Side-chain substitutions in a nanobody against proteasome assembly chaperone 3

The target was proteasome assembly chaperone 3 from Gastropoda.

Target sequence: MAASVDDTRSKFPVSTNQVAYEVNGIPSEIVVSQFTDKLFIVVTQYKKIGTVLQINKEVILDEMQQASTVYNIKVLLGKDEPLTHVIAKNLTSEINTNKQIILTVALKDSSPQTVKILKSLIKDCVC

Starting nanobody, numbered sequentially along the chain: EVQLVESGGGVVQPGGSLRLSCVASRISSRHWIMAWYRQTPGNQRDWLATIVIPYPPDYADSVKGRFTVSRDNAKNTVYLQMNSLRPEDTALYYCRDIFGGYWGQGTLVTVSS

Predicted structure:
């Protein structure tokens, strides 16, 4: 009993935050679970996970010694389309983390206005 | 180190059933998104099914209604129940821990009369 609890600590998230919110009339759910090595984010308007993406942020210096952030986005499950990458980048753009992000996205409404609201809600759940 | 080991493959007649198992060797709770794939010679691995708590499982159209994915976290095991098997289901079957980034070694299923 006691040994199994200690053995499983690394297998559970350090924290989990979630919100259920109506965004432009559409019920939306955001779940953020922080692991020691990963940040797991669910954004859904269908009560399902949808497309699964792996996102790694990398800071690169150019020849002028200016820092920039490059997003390495890989679709692990689902359709890999240009819009998929744009939405994933926008939703995670204000998250300040060195961890790999595992993002799941299932949206009925991917309008810029909705994505902006969801981005803000995600940022609030990460803190 | 995490290992995923598939088992339960074998030879079965058309219309028959098999249950595949995928056992994680060390860590069960880090397998948040688990999936089954299959591969025929000369082709890429095809996604079949995904299971992630608490959401309902999802299936490829080619297996929907015939295959069922389930999990037993106490045994660190994900199952694929395959019913109404057809010759075209003959393949090497893999489980994948999408969240952790691991693949199993595969178990062979042959459907032939």
């Amino acid at each position: 009993m006691a040994a199994s609890v200690d053995d499983t600590r690394s297998k559970f998230p350090v924290s989990t935050n979630q919100v259920a919110y109506e965004v432009n009339g559409i019920p939306s759910e955001i779940v953020v679970s922080q692991f020691t090595d990963k940040l797991f984010i669910v954004v859904t308007q269908y009560k399902k996970i949808g497309t699964v993406l792996q996102i790694n942020k990398e800071v690169i210096l150019d020849e002028m010694q200016q820092a920039s952030t490059v997003y390495n986005i890989k679709v692990l499950l689902g359709k890999d389309e240009p819009l998929t990458h744009v939405i994933a980048k926008n939703l995670t753009s204000e998250i300040n983390t060195n961890k790999q992000i595992i993002l799941t996205v299932a949206l009925k409404d991917s309008s810029p206005q909705t994505v902006k609201i969801l981005k803000s809600l995600i940022k609030d759940c990460v803190c | 180190e995490v290992q995923l080991v598939e088992s339960g493959g074998g030879v079965v007649q058309p219309g028959g059933s098999l249950r595949l198992s995928c056992v994680a060797s060390r860590i069960s709770s880090r397998h948040w998104i688990m999936a089954w794939y299959r591969q025929t010679p000369g082709n890429q691995r095809d996604w079949l099914a995904t299971i992630v708590i608490p959401y309902p499982p999802d299936y490829a159209d080619s297996v929907k209604g015939r295959f069922t994915v389930s999990r037993d976290n106490a045994k660190n095991t994900v199952y694929l129940q395959m019913n109404s098997l057809r010759p075209e289901d003959t393949a090497l079957y893999y489980c994948r821990d999408i969240f952790g980034g691991y693949w199993g070694q595969g178990t062979l299923v042959t459907v032939s009369s």

All structures and outcomes described here were computational predictions for the binding interface, not measurements.

The first mutant carried Y55N in CDR2, replacing a tyrosine that lay against the target's Val42, Lys47, Lys48 and Ile49. The substitution left the nanobody a far weaker predicted binder, and the starting design remained the parent. The mutant could not be placed reliably on the target. Probably the small, polar asparagine could not cover the nonpolar surface beneath the aromatic ring.

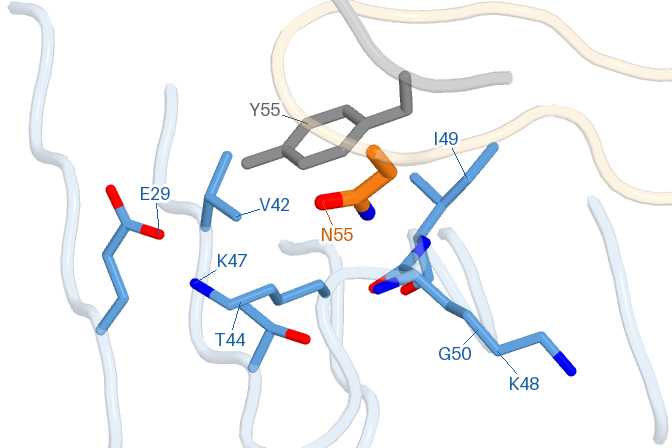
Y55N, with the old side chain in gray, the new in orange, and target residues including Val42, Lys47, Lys48 and Ile49 in blue. Only one of the repeated predictions is pictured each time, with dashes for its possible hydrogen bonds; a bond that most other predictions lack is treated as absent in the text.

V52L enlarged a CDR2 valine that touched the target's Ile49. This mutant was expected to bind more avidly than the parent, and took its place. Leu52 kept Ile49 and also reached the target's Phe40, although the binder's Ser29 stopped resting against target Lys11. The longer side chain presumably filled the hydrophobic space more completely.

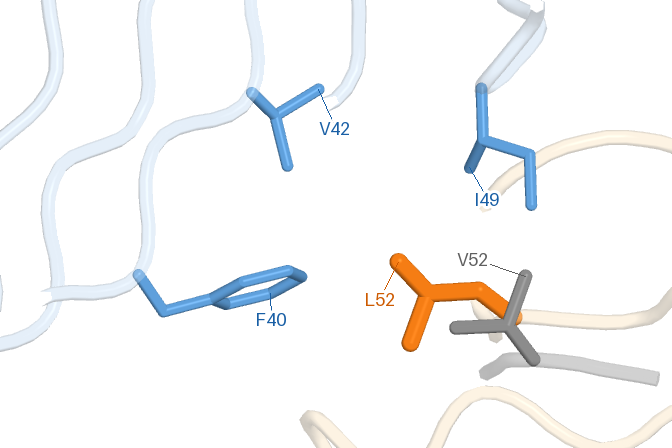
V52L beside target residues Phe40, Val42 and Ile49.

S28G removed a CDR1 side chain that only grazed the target's Lys11 and Phe12. Predicted binding stayed about level, and the parent was kept. Glycine brushed the same residues, suggesting that the serine hydroxyl had contributed little.

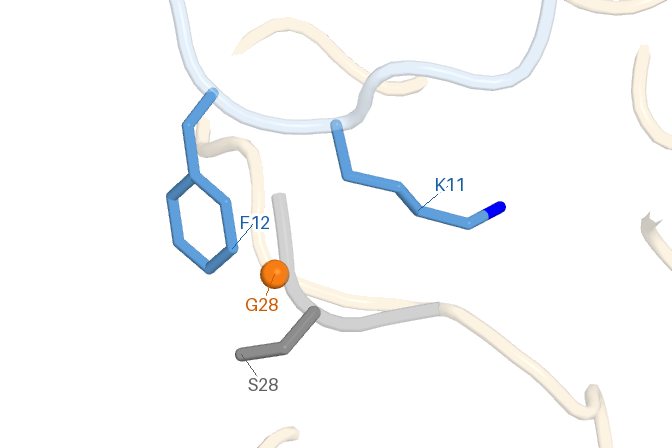
S28G with target residues Lys11 and Phe12.

Y55Q replaced the CDR2 tyrosine, which in this parent hydrogen-bonded to the target's Glu29 and lay against its Val42, Thr44, Lys47, Lys48 and Ile49. The substitution counted as a heavy loss for predicted binding and was discarded. No dependable model of the complex emerged. Glutamine's extra length did not overcome the defect seen with asparagine, so the broad ring was probably what mattered.

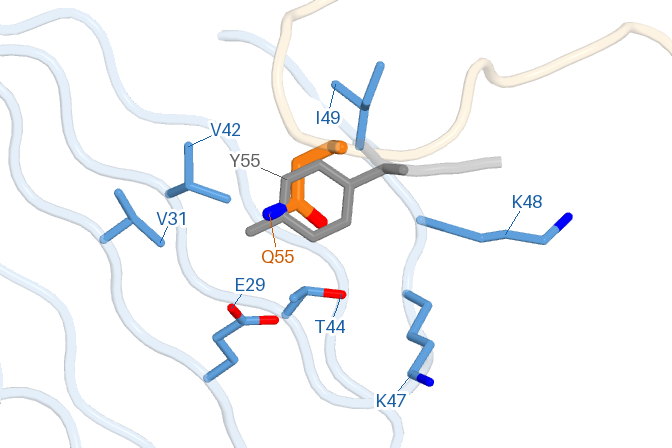
Y55Q among target residues including Glu29, Val42, Thr44, Lys47, Lys48 and Ile49.

In CDR3, G100N added a side chain where glycine had skimmed the target's Lys38. It made the nanobody a stronger predicted binder and was carried forward. Asn100 had no persistent contact with the target, so the contacts did not explain the gain.

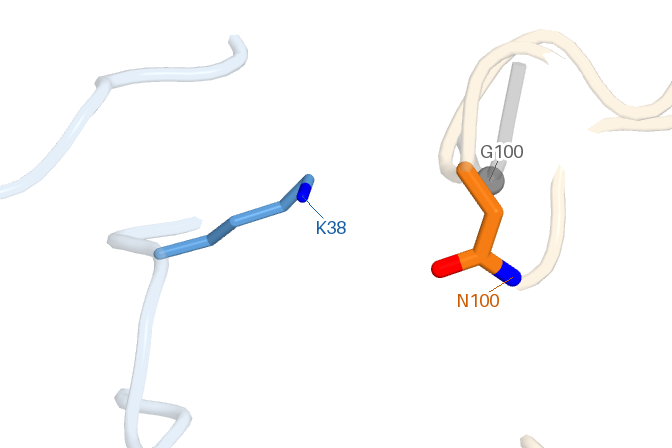
G100N near target residue Lys38.

R96G removed a CDR3 arginine that hydrogen-bonded to the backbone of the target's Leu76. The mutant was expected to bind far less avidly than the parent and was dropped. Glycine made no lasting contact, and the binder's His31 and Ile98 lost their respective contacts with target Ser33 and Leu77. The arginine may have both anchored CDR3 and supported its shape, which a flexible glycine would do poorly.

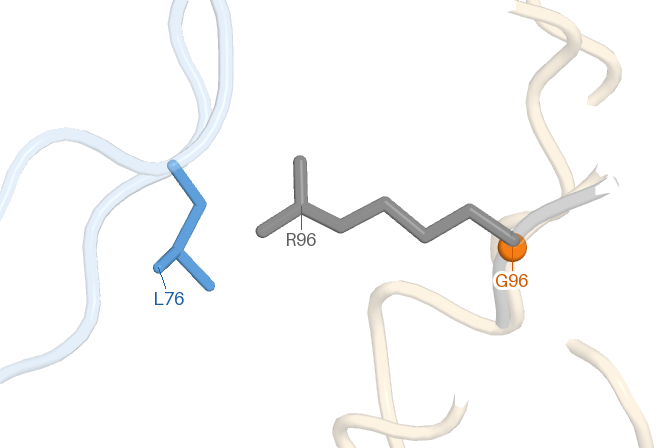
R96G with target residue Leu76.

P56E exchanged a CDR2 proline that lightly touched the target's Lys47. Predicted binding went up, and the mutant became the parent. Glu56 formed a backbone-to-backbone hydrogen bond with Lys47 and settled against both it and target Lys48, while the binder's Tyr55 lost its bond to target Glu29. Proline restricts the backbone and lacks an amide hydrogen, so replacing it plausibly allowed the main chains to pair. A negative charge may also have suited the neighboring lysines.

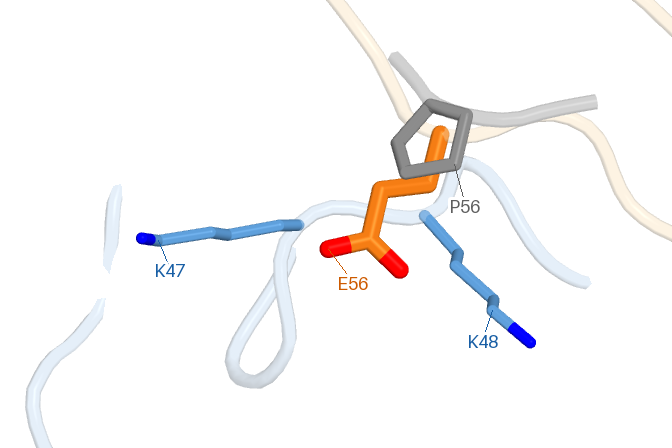
P56E beside target residues Lys47 and Lys48.

D58V replaced a CDR2 aspartate that formed a salt bridge with the target's Lys48. This was a loss for predicted binding, and the parent stood. Valine only brushed target Ile49, and the binder's Glu56 no longer rested against target Lys47. The nonpolar side chain apparently offered little in exchange for the charge pair.

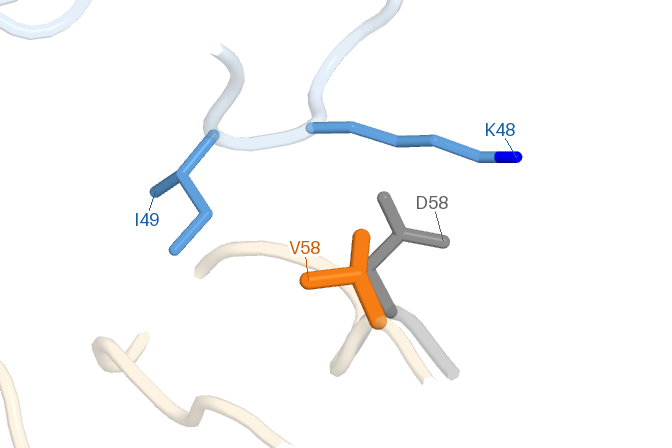
D58V with target residues Lys48 and Ile49.

R26D reversed the charge of a CDR1 residue in marginal contact with the target's Lys11. It left an about equally good predicted binder and was not adopted. Asp26 lay against Lys11 and formed a salt bridge with it. On this target loop, the attraction may have done no more than repay the cost of displacing water.

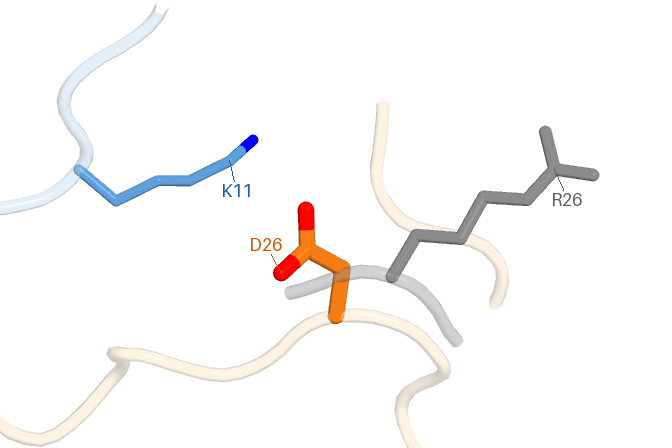
R26D beside target residue Lys11.

The next mutant combined L52R and E56H. The binder's Leu52 had touched target Phe40 and Ile49, while its Glu56 lay against target Lys47 and Lys48, with a backbone bond to the former. The mutant was expected to bind far less avidly than the parent and was set aside. Its position on the target could not be established. Arginine may have forced a charge into a hydrophobic patch, and histidine removed a negative charge beside the lysines, but neither effect was isolated.

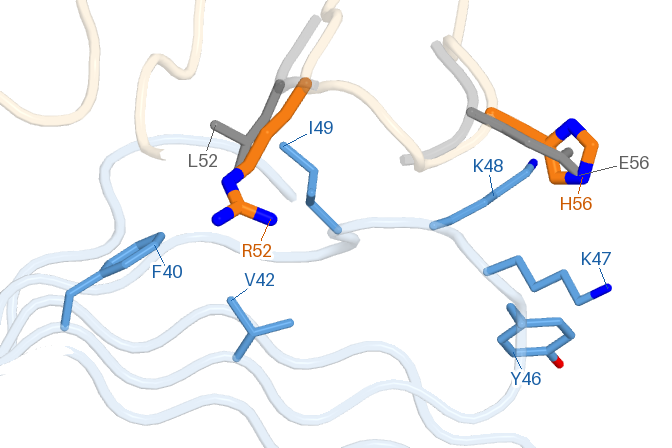
L52R and E56H among target residues Phe40, Val42, Tyr46, Lys47, Lys48 and Ile49.

S28E introduced an acid where the CDR1 serine grazed the target's Lys11. Modelled binding hardly moved, so serine stayed. Glu28 made fuller contact with Lys11, while the binder's His31 lost contact with target Pro13. As with glycine, the side chain here seemed to matter little.

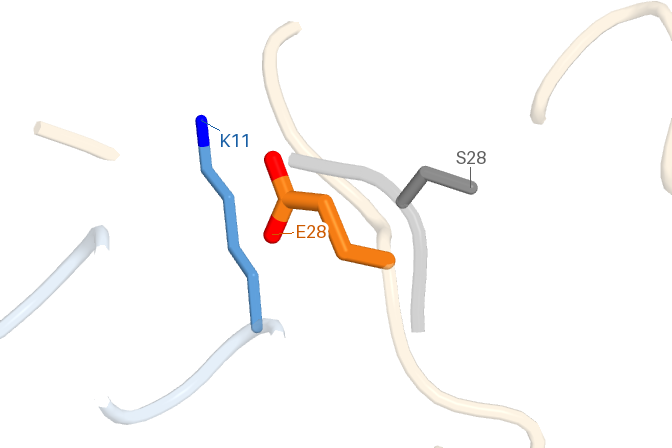
S28E with target residue Lys11.

W32I and D58E were made together. In the parent, Trp32 of CDR1 had no consistent target contact, and Asp58 formed the salt bridge with target Lys48. The pair was a gain for predicted binding, and both were carried forward. Ile32 lay against the target's Phe35 and Phe40. Glu58 rested along target Lys48 and, in place of the salt bridge, hydrogen-bonded to the backbone of target Ile49 and Gly50.

Other CDR1 contacts shifted too. The binder's His31 left target Pro13, Phe35 and Phe40, while its Arg30 met target Phe35, formed a salt bridge with target Asp37 and approached the like charge of target Lys38. Better hydrophobic fit, the new hydrogen bonds or both could have been responsible, and neither substitution could be credited alone.

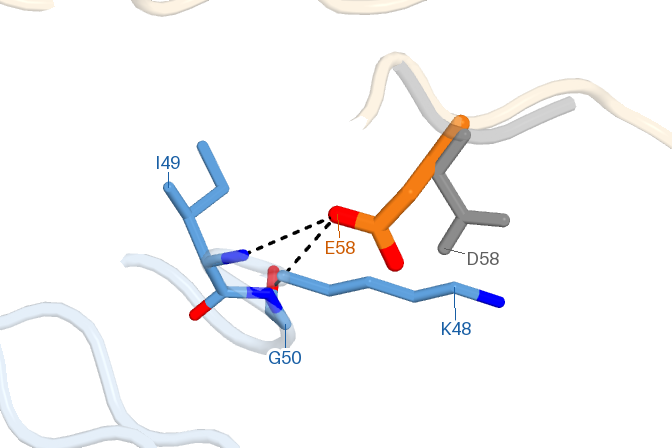
D58E with target residues Lys48, Ile49 and Gly50.

I32L changed the branching of the side chain lying against the target's Phe35 and Phe40. The nanobody remained about as good a predicted binder, and isoleucine was retained. Leu32 held no steady contact, but the binder's His31 returned to both rings. The neighboring CDR1 residues could apparently stand in for one another on this patch.

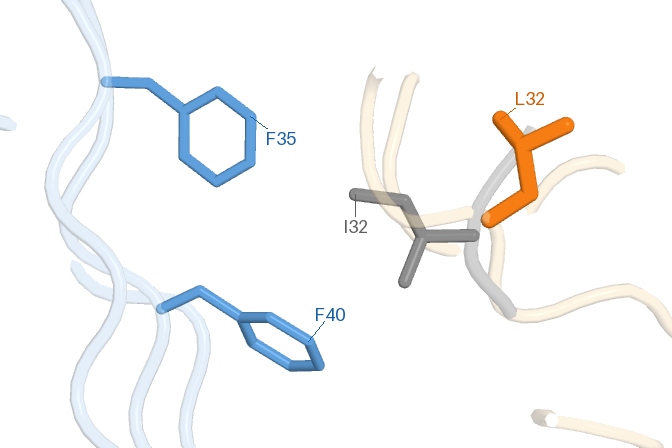
I32L beside target residues Phe35 and Phe40.

S28K put a positive charge where serine skimmed the target's Lys11. The mutant was expected to bind about as avidly as the parent, which was kept. Lys28 leaned against target Phe12, while the binder's Arg30 lost its contact with target Phe35, its salt bridge to Asp37 and its proximity to Lys38. These changes either offset one another or, as seemed likely of the earlier ones at position 28, carried little weight.

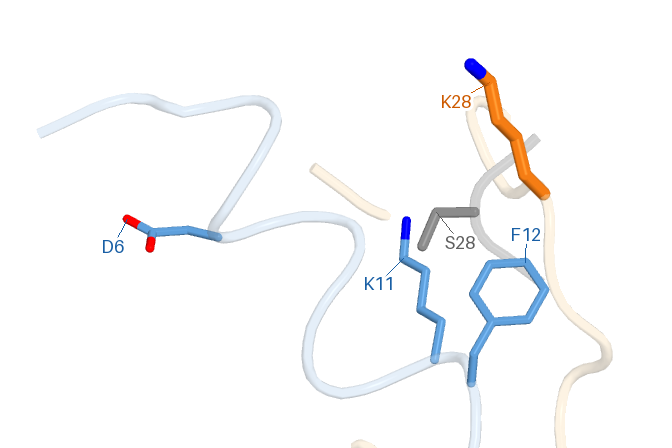
S28K with target residues Asp6, Lys11 and Phe12.

R26I replaced an arginine that by then had no stable contact with the target. Predicted binding was essentially unchanged, and the substitution was not kept. Ile26 just reached target Lys11. Since basic, acidic and hydrophobic residues all fared alike, the position was probably peripheral.

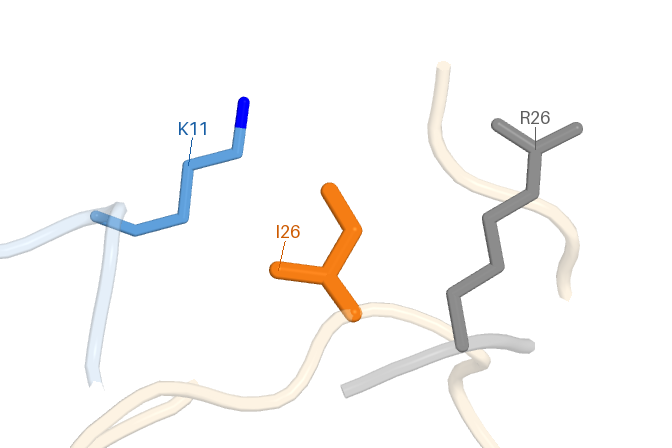
R26I near target residue Lys11, with the parent laid onto the mutant's pose.

R30S shortened the CDR1 arginine that touched the target's Ser10 and Phe35, paired with its Asp37 and lay near its Lys38. The substitution was roughly neutral for predicted binding, and the parent stood. Ser30 made only glancing contact with target Lys11 and Phe12. Relief of the repulsion from Lys38 may have balanced the lost salt bridge.

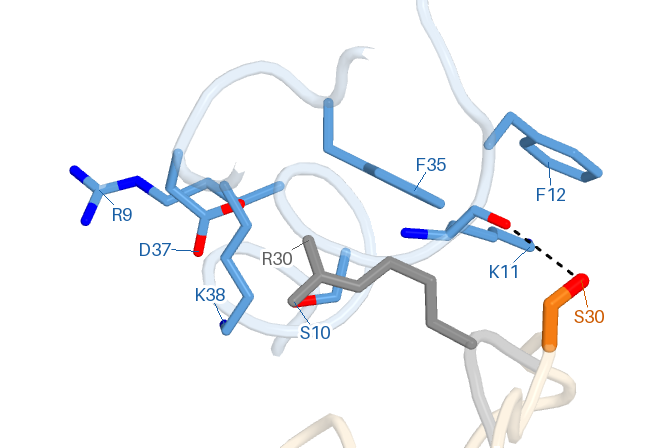
R30S among target residues including Ser10, Lys11, Phe12, Phe35, Asp37 and Lys38.

R30S was then paired with E58D, removing the same arginine and shortening the glutamate that lay along target Lys48 and bonded to the backbone of Ile49 and Gly50. Together they left an about equally good predicted binder, and neither was adopted. Ser30 hydrogen-bonded to the backbone of target Ser10, and Asp58 restored the salt bridge with Lys48. Since R30S alone had been neutral, either acid appeared to serve at position 58. This hinted, without proving it, that W32I had mattered more in the earlier gain.

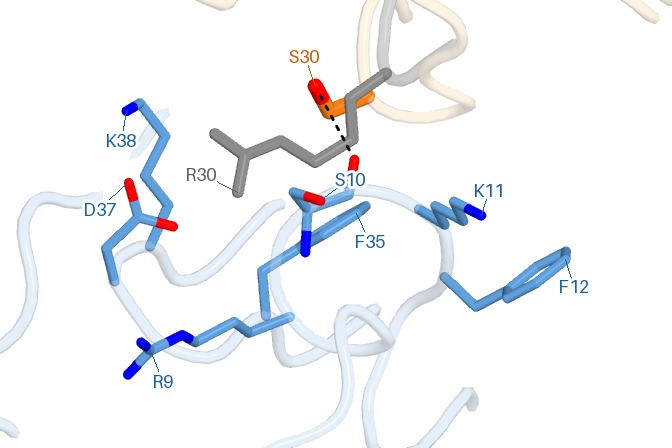
R30S in the double mutant, with target residues including Ser10, Phe35, Asp37 and Lys38.

The best design overall carried W32I, V52L, P56E, D58E and G100N. Its interface was modelled with confidence, and it was predicted to bind far better than the starting nanobody.

Final sequence: EVQLVESGGGVVQPGGSLRLSCVASRISSRHIIMAWYRQTPGNQRDWLATILIPYEPEYADSVKGRFTVSRDNAKNTVYLQMNSLRPEDTALYYCRDIFNGYWGQGTLVTVSS

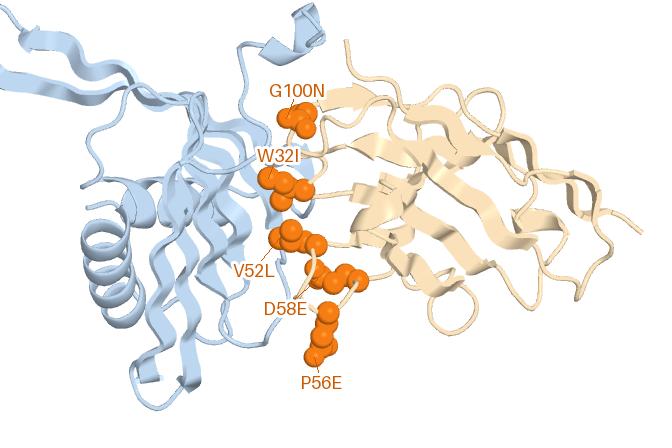
The whole final complex, with the target in pale blue, the binder in pale orange and the side chains that differ from the start as orange spheres.

The predictions favored a binder that covered the target's hydrophobic strands and adjoining loops with nonpolar side chains. The binder's Tyr55 supplied an aromatic ring against target Val42 and the Lys47 to Ile49 loop, and its Leu52 spanned target Phe40 and Ile49. Binder Ile32 covered target Phe35 and Phe40, although leucine was tolerated there. The binder's Ile33 and Phe99 also met Phe40, and its Trp47, Thr50 and Ile98 met target Leu77, but these positions were never varied.

Around this core, the predictions favored binder Arg96 bonded to the backbone of target Leu76, glutamate over proline at binder position 56, and either acid at position 58 beside target Lys48. Asparagine was preferred to glycine at binder position 100 for no evident reason, while changes at positions 26, 28 and 30 offered little, even when they added a salt bridge. The substitutions to avoid, by these predictions, were an amide in place of Tyr55, glycine in place of Arg96, valine at position 58, and arginine at position 52 combined with histidine at 56.